The starting design is a 70-residue helical minibinder, and its target is a flavodoxin family protein from Geovibrio.

Target sequence: MKTLVIYGHSSPEQSLSNAAIVAELAKLPDVKVRTLAEHRVNGHFNVEAEQQALVEADRIVFQFPFNWYSLPWILKQWVDEVITYGFAYGEGGDKLKDKSVILSFTTGVQAEGYVSPTTDELLLPVKQTLALTQIRLEPSESSNGMMYIPGFAGDKDEVQAKALAHAKRLAARLK

Starting binder: SARDFIEYILEVMDLSEEQRRALEEILKKGDESGDDSDDILAAGLPAFFKDNPELKKSLLIMVGHSDRFN

Modelled complex:
């Protein structure tokens, strides 16, 4: 089973948690990581190249930090540009049918900040978009309280341990 | 890093002259420390935020929802 990890972070090398998760997933056989920041050239994605990467995969993993209760802007832009009529929906737009997708994300804010609304509720617009494309939505994978700024917030060892645990849970599902 | 965070604060926050000087002094101590620079910068931040609790509160909101430090 071929897995494509779409890593939706605007500053991918500066992330402690998401970068650690992606690095662990990249060790797996049949997993390819596509770092969106590296594929956004002159402000846009090469739609044909992104669509070809999707076609070659059986399973998609969106890996991203939760930004302002939603997707990071770079992942939203990717969706807007790449999920097109005649590819993902509309006439002949069945290229994501029979594939599956996992939303894999982190939050900076602790779990207590997502009681009303929950992250599941906040992801409804993304889930609705995915439903239009006929892709099969698998259960999400999440980790909260993943912020670390030395001298200000969080604990490095704790965040790294939670990121590794997150990656192990996700890796077990990708086998 | 602590340096990236201090520089972010200096760039985007509306700081008093006293607050700006305090952060710039922390940066200066880090610059004087060589290989221990980020540790020195991080060590200076707790006292700064103890003296500036409303700034701390605002920054926790800003960085908790941004990908820059996540």

All structures and binding outcomes here are a model's predictions, with no experiment behind them.

The binder's F5, F49, K56, L59 and L60 gather around target F152, while its A42 and L45 rest on neighbouring target residues P150 and G151. At the end of the fourth helix, binder V63 meets target M147 and I149, and binder H65 lies against target W68, Y69 and V109. In the tail, binder D67 hydrogen-bonds to target H9 and S10, and binder N70 to target S15 and N18.

Mutations are always in the binder. Each design is made from the baseline, the best so far, and compared with it.

## Design 1: Both termini and helix 3

This design changes S to Y at position 1, L to G at 45, R to Y at 68 and N to Q at 70, and is inferior by the score. Both tyrosines hydrogen-bond to target Q14, and Q70 reaches target F66, T106, T107 and G108. However, G45 gives up most of leucine's contact with target G151, and glycine can destabilize a helix. That cost may outweigh the gains, though the four effects cannot be separated.

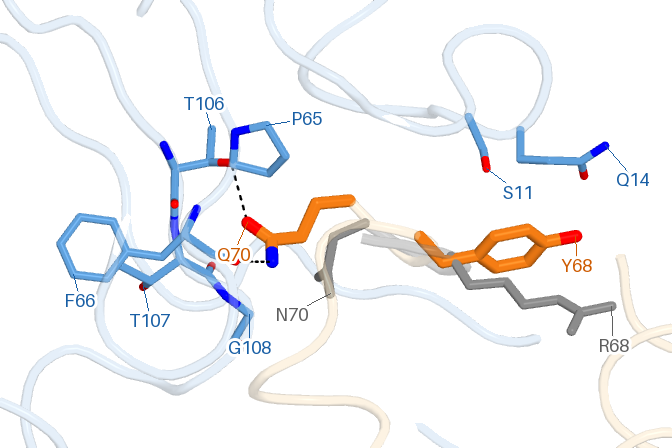
N70Q and R68Y near target Q14, T106 and T107, with old side chains gray, new ones orange and target residues blue. Each close-up shows one of several predicted models, with close polar atoms joined by dashes; some don't hold up in repeat predictions, and the text doesn't count them.

## Design 2: Positions 46 and 65

With P to Y at position 46 and H to W at 65, the design is less likely to bind, by the model. Y46 gains a backbone hydrogen bond to target G151, and W65 keeps histidine's partners while adding target Y114. These added contacts do not explain the decline.

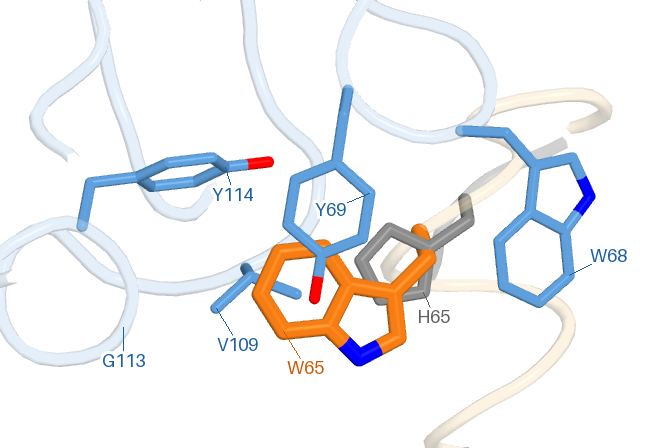
H65W beside target W68, Y69, V109 and Y114.

## Design 3: Adjacent sites in helix 4

Changing V to A at position 63 and G to A at 64 is predicted to boost binding. A63 loosens valine's contact with target M147 and I149, while A64 settles against target G108 and M147, which glycine only grazed. Alanine favors a helix more than either old residue, so the pair may also steady this segment. Both mutations enter the baseline.

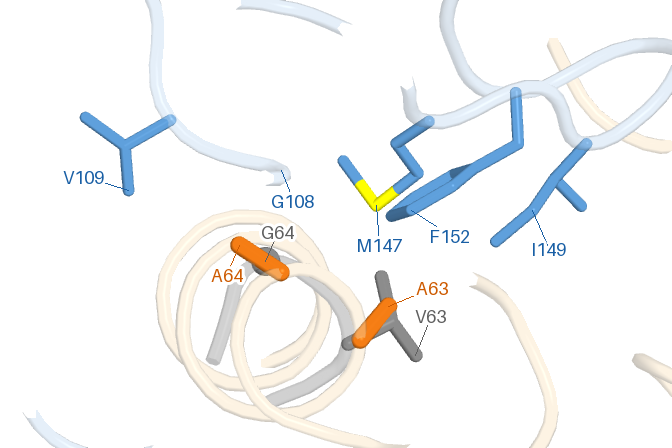
V63A and G64A near target G108, M147 and I149.

## Design 4: Positions 64 and 69

A to L at position 64 and F to N at 69 give a design that is inferior by the score. L64 adds contact with target V109, and N69 still meets target I149. Leucine may crowd its site, or a polar amide may suit the nonpolar I149 less well than a ring does.

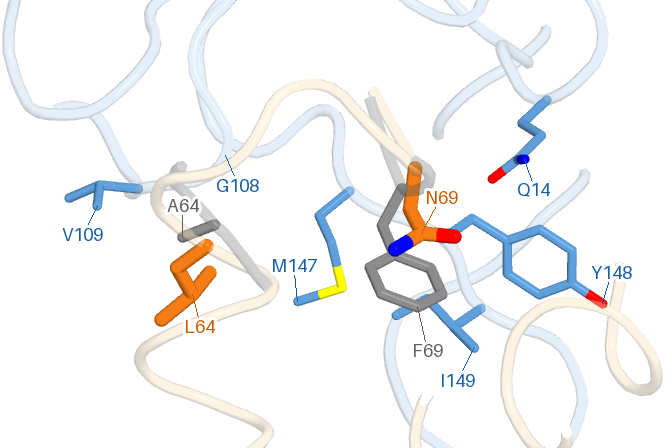
A64L and F69N near target V109, M147 and I149.

## Design 5: Positions 45 and 65

The model makes binding far less likely after L to Y at position 45 and H to L at 65. Y45 extends to target F152. L65 stays against target W68 and Y69, but binder A64 loses target G108. Leucine lacks histidine's flat, polar ring, which may matter beside two aromatic residues, although Y45 could also be responsible.

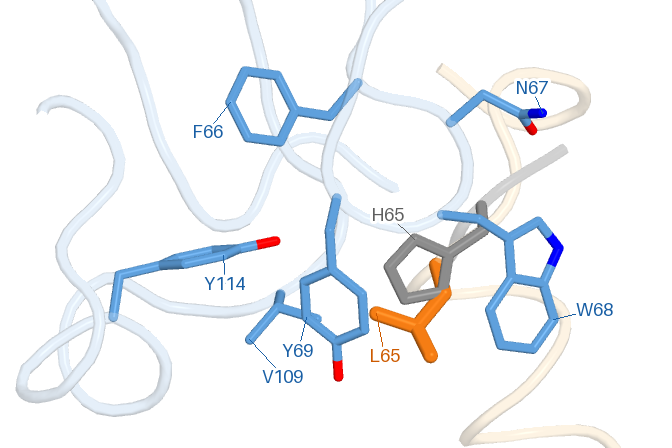
H65L among target N67, W68, Y69 and V109.

## Design 6: Three helices and the tail

Here the mutations are F to L at position 5, F to D at 49, K to L at 56 and N to Q at 70. They are predicted to diminish binding sharply. The model cannot place the binder reliably, so the new contacts are unknown. Both phenylalanines lay against target F152, and shrinking one while replacing the other with a charge plausibly disrupts that nonpolar cluster.

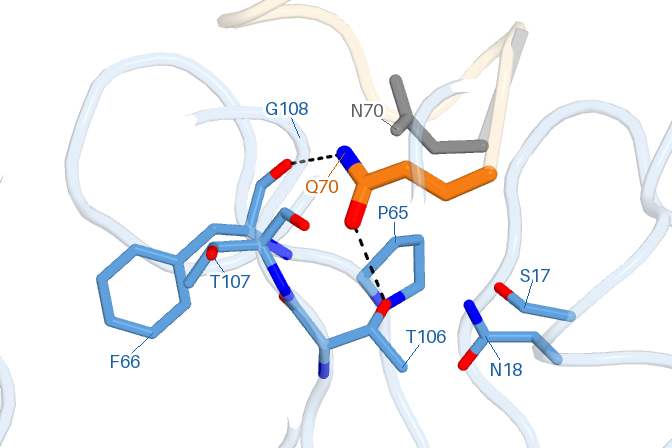
N70Q with target S17, N18, T106 and T107.

## Design 7: Positions 60 and 65

Combining L to M at position 60 with H to Y at 65 is far inferior by the score. M60 keeps target F152 and adds target A153, while Y65 hydrogen-bonds to target Y69. Binder A64 again loses target G108, but the contacts offer little reason for so large a drop. An aromatic ring at 65 is apparently not enough to ensure a good result.

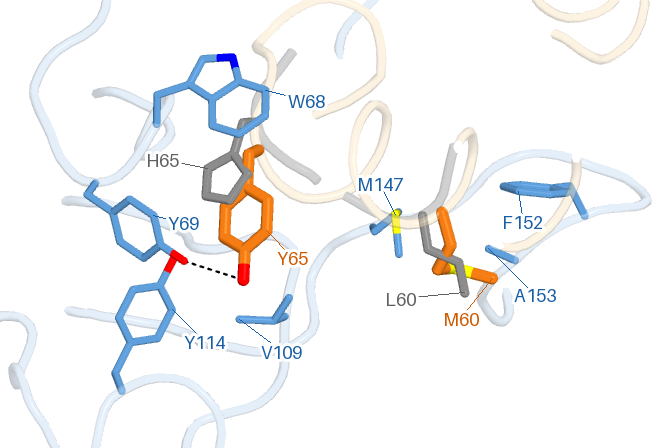
H65Y and L60M with target W68, Y69, F152 and A153.

## Design 8: Helices 3 and 4 and the tail

This design carries I to V at position 40, S to E at 58, S to N at 66 and N to Q at 70. It is more likely to bind, by the model, and becomes the baseline. V40 and E58 make no lasting target contact, and N66 only brushes target F66 and N67.

Q70, one methylene longer than asparagine, retains the backbone bonds to target S15, S17 and N18. It adds hydrogen bonds to the T106 side chain and the F66 and T107 backbone of the target. This makes it the likeliest contributor, though it is not isolated and also appears in designs 1 and 6, where other mutations may mask a benefit.

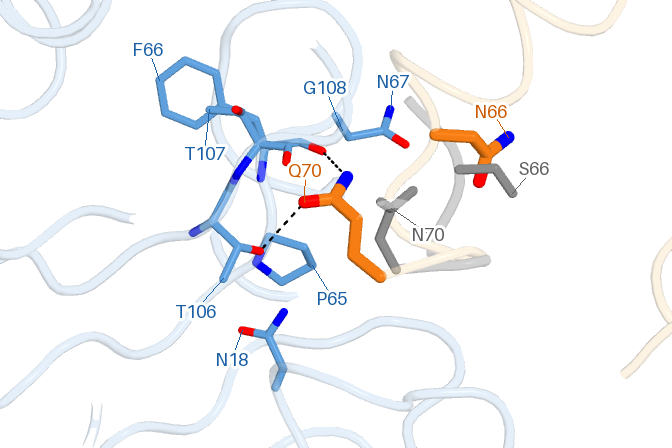
N70Q and S66N near target F66, N67, T106 and T107.

## Design 9: Positions 46, 59, 67 and 68

P to Q at position 46, L to R at 59, D to I at 67 and R to L at 68 together cause a steep fall in predicted binding. Q46 remains marginal, and R59 leaves target F152. I67 loses aspartate's hydrogen bonds to target H9, S10 and N67, and L68 loses arginine's bond to target S11. Nonpolar side chains probably leave this polar loop without suitable partners.

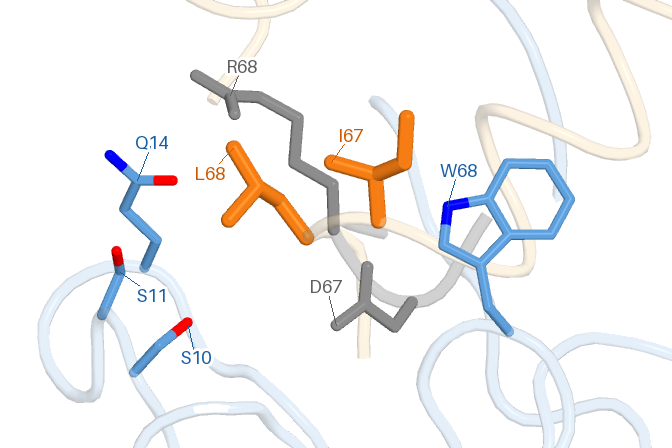
D67I and R68L near target S10, S11 and Q14, with the old binder superimposed on the new pose.

## Design 10: Positions 18 and 46

After E to D at position 18 and P to A at 46, the design is less likely to bind, by the model. Position 18 stays clear of the target, while A46 gains packing and a backbone hydrogen bond with target G151. The contacts do not account for the loss, which might arise within the binder's own fold.

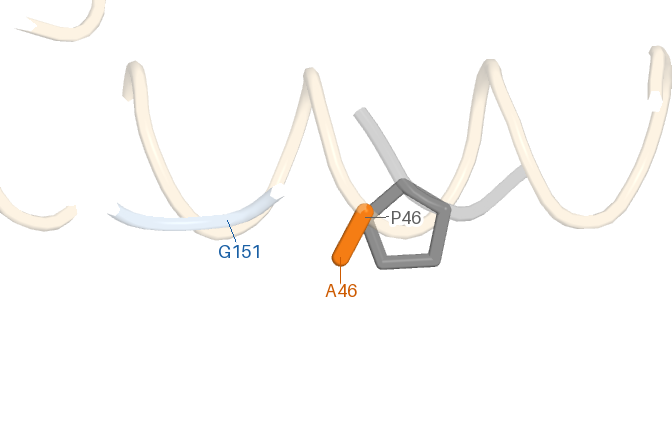
P46A beside target G151.

## Design 11: Positions 60 and 66

Mutating L to E at position 60 and N to R at 66 leaves predicted binding about level. E60 still touches target F152, perhaps through its methylene groups. R66 goes from asparagine's glancing contact to a hydrogen bond with target N67 and packing on target W68. The effects may be small or may cancel, and neither mutation is kept.

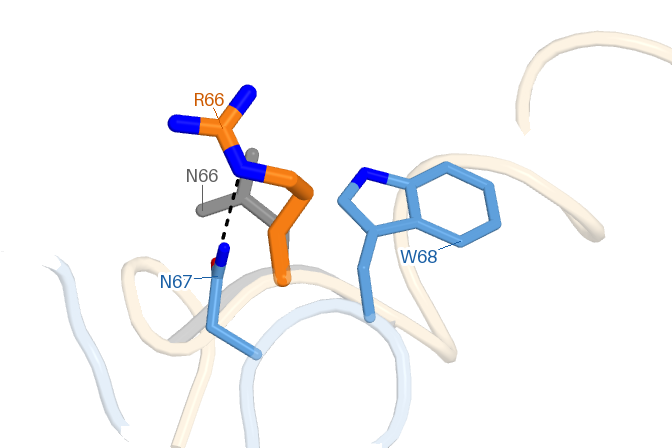
N66R beside target N67 and W68.

## Design 12: Positions 45 and 65 again

The score rates L to H at position 45 with H to M at 65 as far inferior. H45 adds a hydrogen bond to the target P150 backbone, and M65 keeps histidine's partners, while binder A64 loses its backbone bond to target V109. Every design replacing H65 has fared worse, suggesting that its compact, polar ring fits particularly well, but each also changes another position.

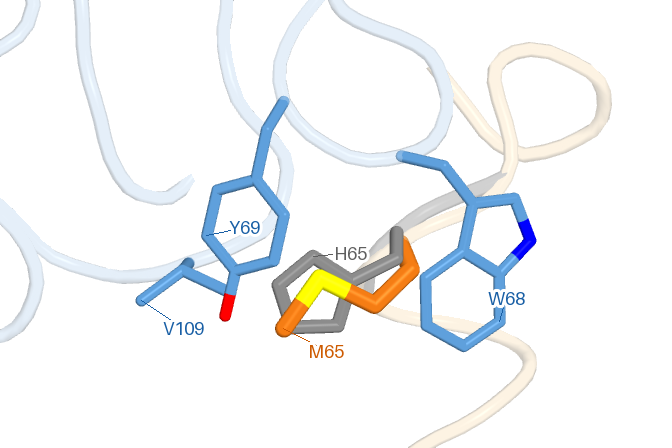
H65M against target W68, Y69 and V109.

## Design 13: Positions 8 and 62

Y to W at position 8 and M to L at 62 make a design that is superior by the score. Neither residue at 8 holds a contact with the target. L62 packs against target W68, which methionine hardly reached. A branched, less flexible side chain may sit well on that indole ring, though W8 could help within the binder. Both are carried forward.

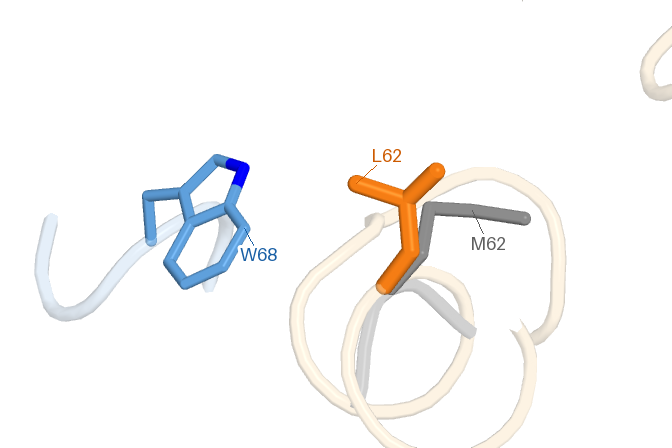
M62L beside target W68.

## Design 14: Positions 4 and 59

With D to S at position 4 and L to G at 59, the design is about as likely to bind as the baseline, by the model. S4 touches target Q14 as aspartate did, while G59 loses most of the contact with target F152. Leucine at 59 therefore seems dispensable here. The baseline stays.

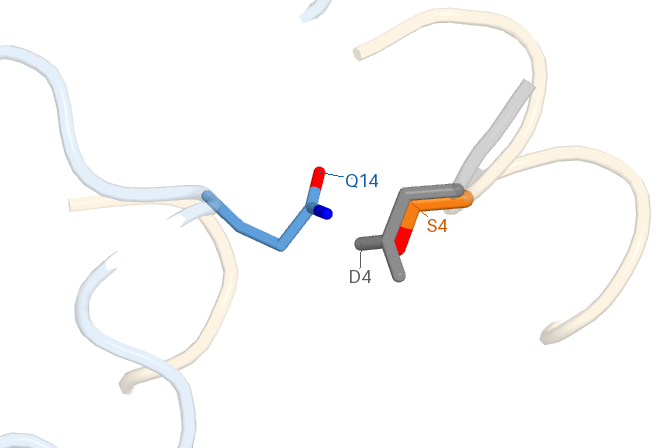
D4S beside target Q14.

## Design 15: Positions 2 and 64

A to E at position 2 and A to Q at 64 are predicted to diminish binding greatly. E2 moves onto target P150 as binder A42 loses that contact. Q64 meets target M147, as alanine did, without gaining a hydrogen bond. Taken with design 4, this hints that position 64 has little spare room, although E2 may share the cost.

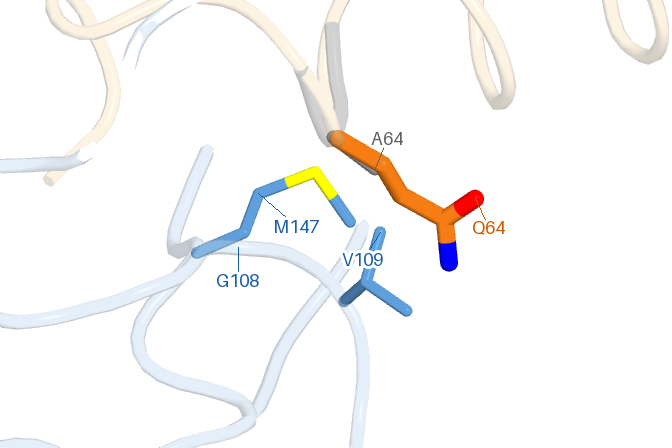
A64Q near target G108, V109 and M147.

## Design 16: Positions 69 and 70

F to I at position 69 and Q to N at 70 make binding much less likely, by the model. I69 keeps target I149 but loses the backbone bond to target Y148. N70 no longer reaches target F66, T106 or T107, and loses the bonds to target S17 and N18. This supports the value of glutamine's length, though the missing ring at 69 may matter too.

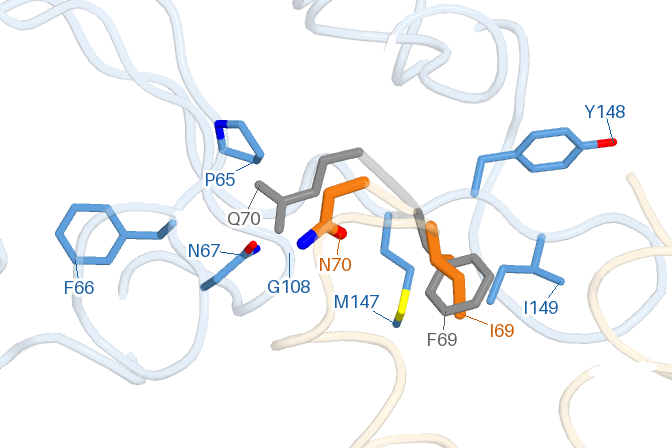
F69I and Q70N near target F66, G108, Y148 and I149.

## The resulting binder

Design 13 is the best overall, combining the mutations of designs 3, 8 and 13. It is far superior to the start by the score, and its predicted interface is confident.

Final binder: SARDFIEWILEVMDLSEEQRRALEEILKKGDESGDDSDDVLAAGLPAFFKDNPELKKELLILAAHNDRFQ

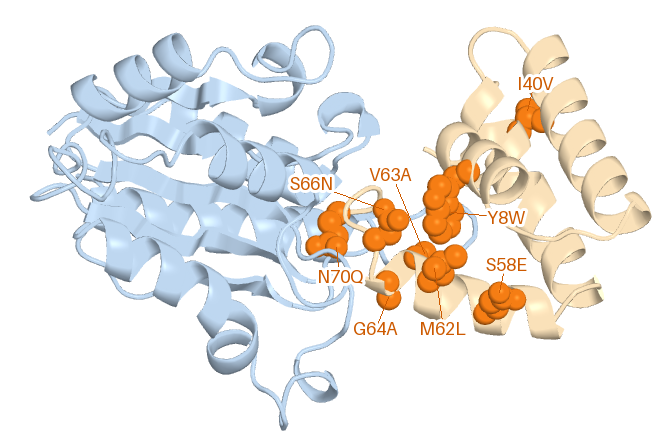
The whole final complex, with the target pale blue, the binder pale orange and side chains that differ from the start as orange spheres.

## What this target wants

The predictions favor a nonpolar cradle for target I149 and F152, with phenylalanines at binder positions 5, 49 and 69, and leucine at 45 against target G151. Binder positions 59 and 60 appear more forgiving. Along the fourth helix, they favor leucine at 62 against target W68, small alanines at 63 and 64 near target M147, and histidine at 65 beside target W68 and Y69. The tail does best with polar side chains: aspartate at 67 for target S10, and glutamine at 70 to reach target T106 and the nearby backbone.

The predictions discourage bulk at binder position 64, replacing L45, P46 or H65, removing the phenylalanines, and making 67 and 68 nonpolar. These preferences are inferred from combined mutations, and extra contacts alone are an unreliable guide to predicted binding.